# A minibinder against an Actinomycetota nucleotidyltransferase domain-containing protein

The target is a nucleotidyltransferase domain-containing protein from Actinomycetota.

Target sequence: MNPQQVIARRRAEQAALIARAERFAQTLAGELGVDAVVVFGSVARGDFNDCSDIDVLVVAEHLPQRALDRFAVLGDPPDPVRPVAWTPAEWRHERRRANPIAVEALEHGVWLQGPPQALDVSPDG

Starting binder sequence: SRKEKHKRFVLRRVKKIFKRAYKQADETERPAVVKKKKELIDIFLESKTAEELSKKLKKFEEDVKKAGYSKNLTKYLKRVLELMRLFVEEQRQ

Backbone model:
């Protein structure tokens, strides 16, 4: 297989993984108030393998405070989709402290919903 | 009850995780997947308190480190441990 064929196959594989994240995003309950959905991690970077998760950050307005409840309201993500849920305030906080998920989302993220600018509103208003 | 709903949720997710772990395992490791599934489900169902569960999960994790399972199986076992630890934290509230 020549280099062009290898690159095309990797891009198709990545697109298929992202499509699974898109289908998951479509299942999110409307009452959560989802502002953004972003694929991060190895799938977003392109260095995934057969065992990789599809890491997805969901930023939503109306999340439970308790971790297990928050995990449960995301529904039943299909394998290997692995979601993380933050509120907009948590996104801003984690971004300020350079949480690796936030850094990855900004550097390599594949944004399925919501432009990052709405979540990155300056406090100078 | 809320505790019973959370237990059913956790068990359903654990079974799904182990189903994928089994599909991804090679033939030589599949018996270990079945055994570890039973061990973790037994720990989860037999533990009477959050503290007992937490202690048994820690011991299980240390035993897994010593066993030298594949990266793939280790990944799935860590996912189950992570989920059961969320249940522990919920019970401590």
């Amino acid at each position: 297989m020549n280099p062009q064929q290898v690159i095309a196959r990797r891009r198709a594989e990545q697109a298929a993984l992202i499509a699974r994240a898109e289908r998951f995003a479509q299942t999110l309950a409307g009452e959560l108030g989802v502002d953004a959905v972003v694929v991060f991690g190895s799938v977003a970077r392109g260095d995934f393998n057969d065992c990789s998760d599809i890491d997805v950050l969901v930023v939503a307005e109306h999340l439970p405070q308790r971790a297990l409840d928050r995990f449960a309201v995301l529904g039943d993500p299909p394998d290997p989709v692995r979601p993380v849920a933050w509120t907009p305030a948590e996104w801003r906080h984690e971004r300020r402290r350079a949480n690796p998920i936030a850094v990855e989302a900004l550097e390599h993220g594949v944004w399925l919903q919501g432009p990052p600018q709405a979540l990155d509103v300056s406090p100078d208003g | 009850s809320r505790k019973e709903k959370h237990k059913r949720f956790v068990l359903r997710r654990v079974k799904k995780i182990f189903k994928r772990a089994y599909k991804q395992a090679d033939e030589t490791e599949r018996p270990a997947v079945v055994k570890k599934k039973k061990e973790l489900i037994d720990i989860f169902l037999e533990s009477k308190t959050a503290e007992e569960l937490s202690k048994k999960l820690k011991k299980f994790e240390e035993d897994v480190k010593k066993a030298g399972y594949s990266k793939n199986l280790t990944k799935y076992l860590k996912r189950v441990l992570e989920l059961m630890r969320l249940f522990v934290e919920e019970q401590r509230q």

Every structure and every change in binding described here comes from prediction, not from measurement.

## The binder's fourth helix and the target's aspartates

The first trial makes two replacements in the starting binder, which serves as the initial template: Arg2 to Leu and Arg79 to Phe. Arg2 lies near the like charge of target Arg66, while Arg79 forms a salt bridge with target Asp53. The modelled interface is essentially unchanged, and the template stays. Leu2 rests against target Arg66 and Phe79 against target Arg82. The new packing and reduced repulsion may offset the lost salt bridge.

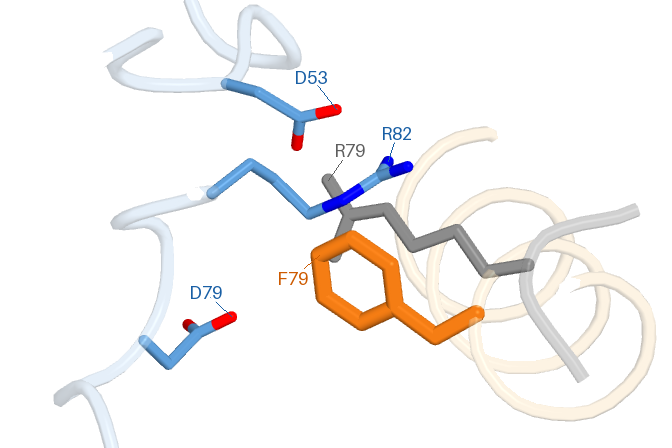
Arg79 to Phe, with the old side chain in gray, the new one in orange, and target Asp53, Asp79 and Arg82 in blue. The close-ups each come from a single predicted structure, whose polar contacts are dashed; the text counts only contacts that most of the models share.

The second trial changes only Arg79 to His, again replacing the partner of target Asp53. The modelled interface improves, and His79 enters the template. The histidine both hydrogen bonds to target Asp53 and lies against target Arg82. Its polar ring probably suits a site between opposite charges, where arginine engages only the aspartate and phenylalanine only the arginine.

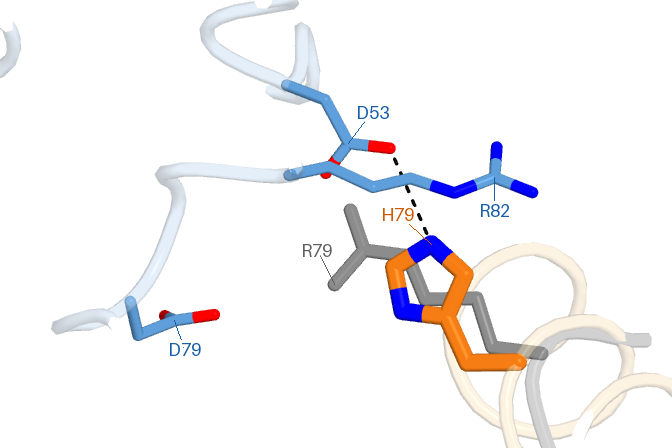
Arg79 to His, beside target Asp53, Asp79 and Arg82.

Next comes Tyr76 to Asn, one turn away. The tyrosine leans on target Asp79 and forms a hydrogen bond with it. The modelled interface deteriorates sharply. Asn76 finds no lasting partner, and contacts gained by binder Arg2, Arg20 and Glu90 do not compensate. Asparagine is presumably too short to span the gap, and the template keeps its tyrosine.

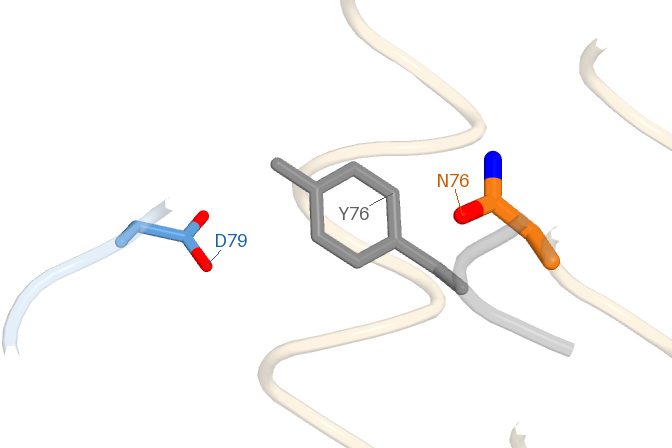
Tyr76 to Asn, opposite target Asp79.

## Around target Phe71

In the binder's first helix, Arg13 donates a hydrogen bond to the backbone of target Gly75. With the replacement of Arg13 to Leu, the modelled interface deteriorates, so arginine stays. Leu13 makes no consistent contact, although binder Glu90 gains a hydrogen bond to the backbone of target Ala67. A long, positive side chain probably fits better beside this acidic target loop.

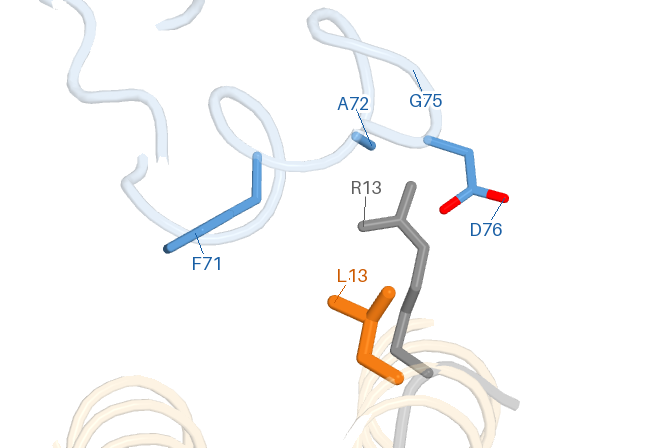
Arg13 to Leu, with target Phe71, Ala72, Gly75 and Asp76.

The fifth trial, Phe9 to Trp, alters a residue that sits against target Leu68, Phe71 and Ala72. A large deterioration of the modelled interface follows, and the replacement is dropped. The binder can no longer be placed reliably on the target, so there are no new contacts to interpret. The larger indole ring may simply not fit this hydrophobic patch.

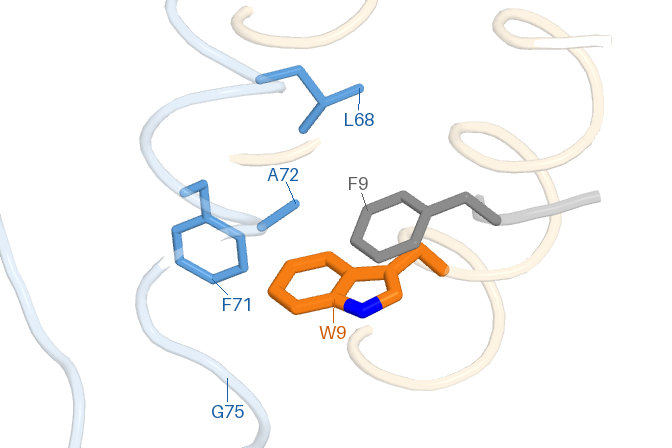
Phe9 to Trp, with target Leu68, Phe71, Ala72 and Gly75.

Arg13 to Lys returns to the residue that bonds to the backbone of target Gly75. The modelled interface holds about level, and the template retains arginine. Lys13 preserves the hydrogen bond, touches target Phe71 and forms a salt bridge with target Asp76, while binder Arg2 settles against target Arg66. Set beside the leucine result, this suggests that either long, basic residue can serve.

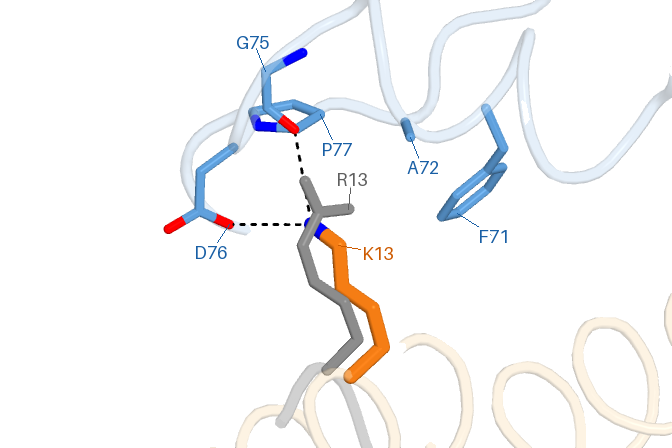
Arg13 to Lys, with target Phe71, Ala72, Gly75, Asp76 and Pro77.

The seventh trial pairs Lys71 to Arg with Glu82 to Met, both in the binder's fourth helix. Lys71 only grazes target Cys51, whereas Glu82 forms a salt bridge with target Arg82. The modelled interface deteriorates severely, and neither replacement is kept. No dependable binding arrangement emerges. Loss of the charge pair is a plausible cause, but its effect cannot be separated from that of Arg71.

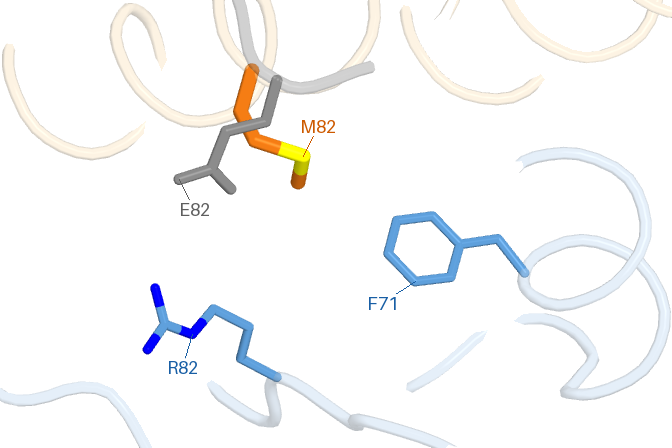
Glu82 to Met, near target Phe71 and Arg82.

## The target's Arg66 to Phe71 segment and Arg82

Lys5 to Arg and Arg12 to Lys exchange basic residues at two positions in the first helix, neither in regular contact with the target. The modelled interface improves, and both replacements join the template. Arg5 forms a salt bridge with target Asp69, Lys12 remains unengaged, and binder Arg2 comes to rest on target Arg66. The longer reach of arginine at position 5 is a likely explanation, though neither replacement is tested alone.

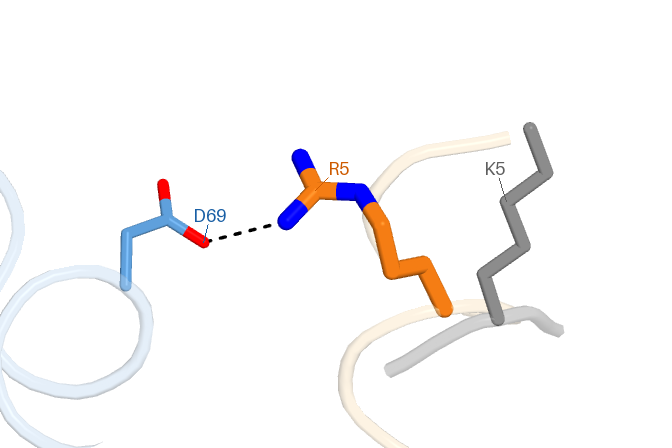
Lys5 to Arg, opposite target Asp69.

The ninth trial combines Phe9 to Ile with Leu83 to Ala. Phe9 covers target Leu68, Phe71 and Ala72, while Leu83 at this stage just brushes target Leu68. The pair improves the modelled interface and is carried forward. Ile9 still packs against target Leu68 and Phe71, and Ala83 lightly touches both. Binder His6 gains contact with target Arg66, while binder Arg13 loses its hydrogen bond to target Gly75. Smaller side chains may let the helices seat more comfortably, which would agree with the tryptophan result, but the credit belongs to the pair.

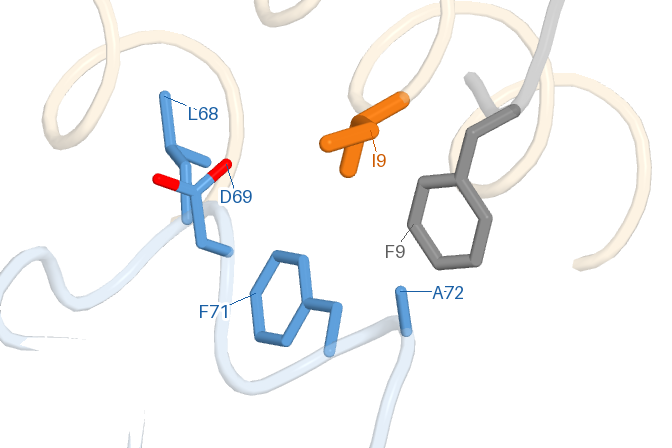
Phe9 to Ile, with target Leu68, Asp69, Phe71 and Ala72.

Gln24 to Glu is then tried with Glu82 to Tyr. Gln24 has only a glancing contact with target Asp79, and Glu82 is paired with target Arg82. The modelled interface deteriorates greatly, leaving the template as it is. The binder's position becomes uncertain. This is another setback involving the loss of Glu82, which suggests that its salt bridge matters, although a new negative charge near target Asp79 could also contribute.

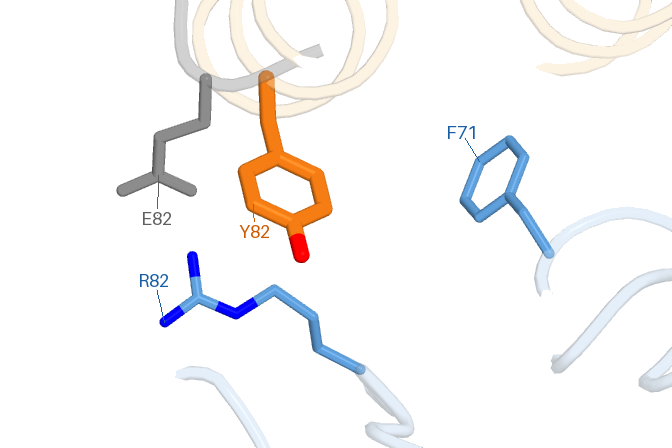
Glu82 to Tyr, near target Phe71 and Arg82.

The eleventh trial is Glu90 to Leu. This fourth-helix glutamate lies against target Arg66 and Leu68, forms a salt bridge with that arginine, and hydrogen bonds to the backbone of target Ala67. The result is a steep deterioration of the modelled interface, and Glu90 stays. Leucine retains the packing but neither polar interaction, so the value of this position appears to lie in the carboxylate.

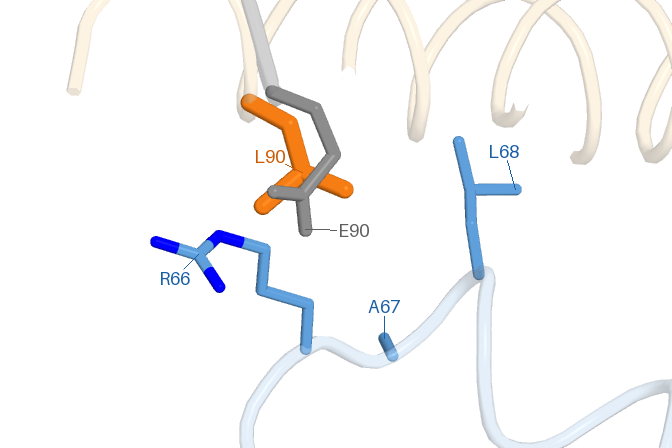
Glu90 to Leu, with target Arg66, Ala67 and Leu68.

## The target's loops at Cys51 and Asp76

Arg5 to Lys and Lys16 to His alter two salt-bridging residues, the partners of target Asp69 and Asp76 respectively. The modelled interface deteriorates, and both are set aside. Lys5 maintains its bridge, whereas His16 meets target Asp76 through packing and a hydrogen bond. A mostly neutral histidine may be a poor substitute for a full positive charge, though the loss of arginine at position 5 may also count.

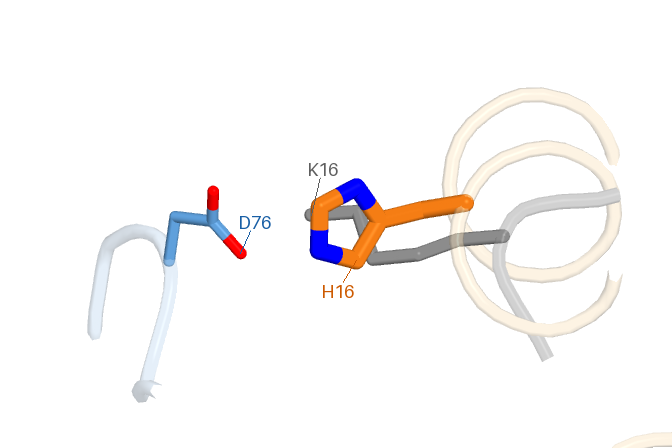
Lys16 to His, opposite target Asp76.

The thirteenth trial joins Arg20 to Lys with Asn72 to Glu. Arg20 hydrogen bonds to the backbone of target Pro77 and lies along target Asp79, while Asn72 rests on target Cys51. Here the modelled interface deteriorates sharply, and the template is unchanged. Lys20 reproduces the arginine's contacts, but Glu72 scarcely reaches the cysteine. Suspicion therefore falls on position 72, where an added negative charge may be unwelcome near the loop bearing target Asp53.

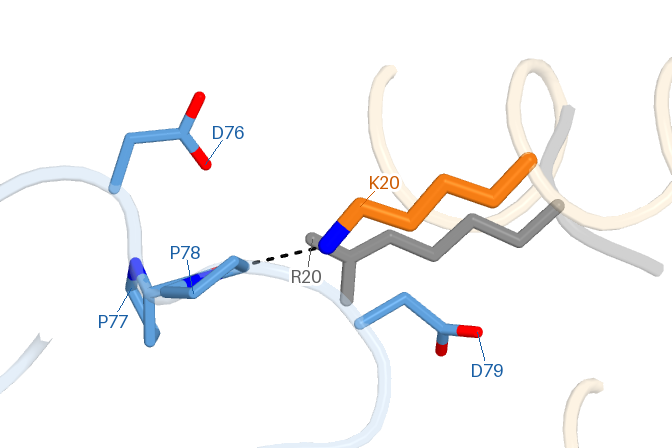
Arg20 to Lys, with target Asp76, Pro77, Pro78 and Asp79.

Arg5 to His comes next, together with Lys75 to Leu. Arg5 pairs with target Asp69, and Lys75 both bridges to target Asp53 and hydrogen bonds to the backbone of target Cys51. The modelled interface suffers a large deterioration, and the pair is discarded. The prediction gives no trustworthy placement of the binder. Removing a positive partner for an aspartate from each contacting helix is a likely cause, with the share of each unknown.

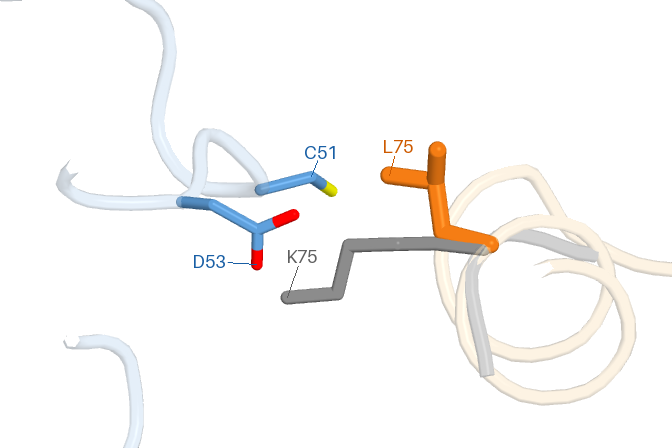
Lys75 to Leu, with the variant laid onto the template's pose beside target Cys51 and Asp53.

Arg20 to Ser changes, on its own, the residue that contacts target Pro77 and Asp79. Little changes in the quality of the modelled interface, and arginine remains. Ser20 still touches target Asp79, and binder Lys16 takes up a hydrogen bond to the backbone of target Pro77, perhaps compensating for the one lost. This tolerance adds to the suspicion that Glu72 causes the setback in the thirteenth trial.

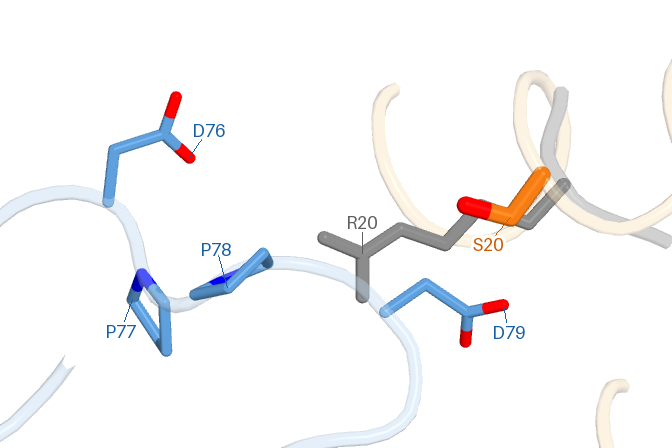
Arg20 to Ser, with target Asp76, Pro77, Pro78 and Asp79.

## The binder's second helix and the face opposite target Phe71 and Asp79

The sixteenth trial, Phe44 to Val, concerns a second-helix residue with no persistent target contact. The modelled interface fares about the same, and the replacement is not adopted. Val44 also stays clear of the target. Binder Ala83 gains packing against target Phe71, while binder Val10 and Leu86 lose theirs against target Leu68, possibly through a small shift of the helices.

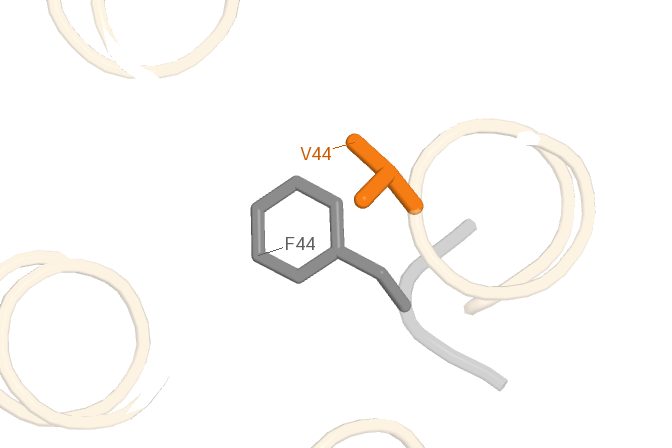
Phe44 to Val, with no target residue near enough to be drawn.

Arg13 to Ile is combined with Gln24 to Glu. In the present template, Arg13 lies against target Phe71, near the like charge of target Arg82, and Gln24 skims target Asp79. The modelled interface deteriorates, so the template stands. Ile13 keeps the contact with target Phe71, and Glu24 grazes target Cys51. Binder Lys16 takes over from Arg20 in bonding to target Pro77, but Ile9 loses contact with target Phe71 and Tyr76 loses its bond to target Asp79. These losses may outweigh any relief of repulsion.

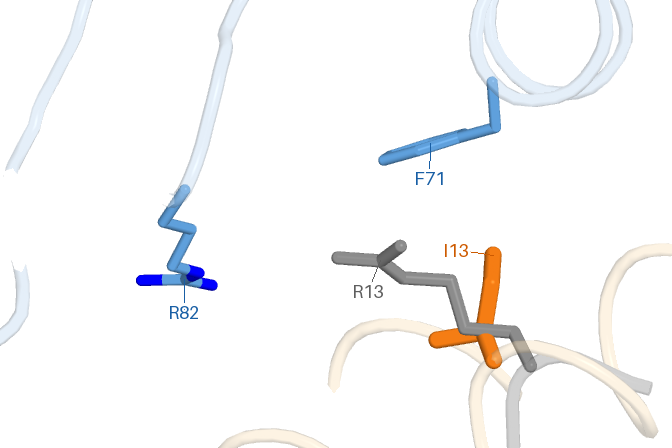
Arg13 to Ile, near target Phe71 and Arg82.

The eighteenth trial couples Arg13 to Asp with Tyr76 to Phe. Arg13 rests on target Phe71 near target Arg82, and Tyr76 hydrogen bonds to target Asp79. The modelled interface deteriorates severely, and neither replacement is retained. The binder has no well-defined position. Phenylalanine lacks the bonding hydroxyl, and aspartate puts a short acid where long bases have fared best, so either could be responsible.

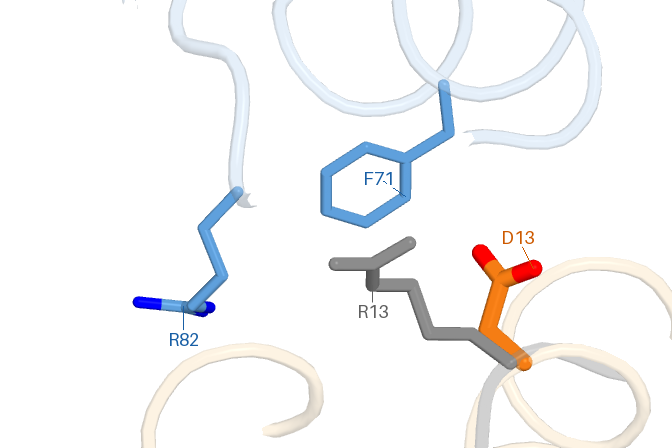
Arg13 to Asp, with the variant laid onto the template's pose beside target Phe71 and Arg82.

## The interface as a whole

The best design is the template established in the ninth trial. It carries Lys5 to Arg, Phe9 to Ile, Arg12 to Lys, Arg79 to His and Leu83 to Ala. Its modelled interface is greatly improved over the start and is predicted with confidence.

Final binder sequence: SRKERHKRIVLKRVKKIFKRAYKQADETERPAVVKKKKELIDIFLESKTAEELSKKLKKFEEDVKKAGYSKNLTKYLKHVLEAMRLFVEEQRQ

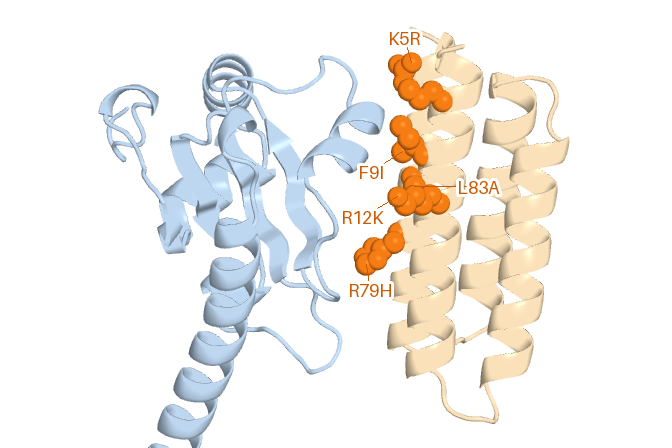
The final complex, with the target in pale blue, the binder in pale orange, and side chains that differ from the start as orange spheres.

The predictions favor a binder whose first and fourth helices cover target Leu68 and Phe71 with hydrophobic side chains, here Ile9, Val10, Leu86 and Phe87. Modest bulk is preferred at binder positions 9 and 83, at least in combination.

Around that patch, they favor complementary polar groups. Binder Arg5, Lys16 and Lys75 meet target Asp69, Asp76 and Asp53, and binder Glu82 and Glu90 meet target Arg82 and Arg66. Single replacements give the clearest support for an acid at binder position 90, tyrosine at 76, histidine at 79 and a long basic residue at 13. The evidence for positions 5, 16, 75 and 82 comes from paired replacements, while positions 20 and 44 tolerate serine and valine respectively.

The predictions disfavor tryptophan at position 9, a short side chain at 76 and, less certainly, an acid at 72. They also generally disfavor trading a charged contact for a purely hydrophobic one, even where the packing survives.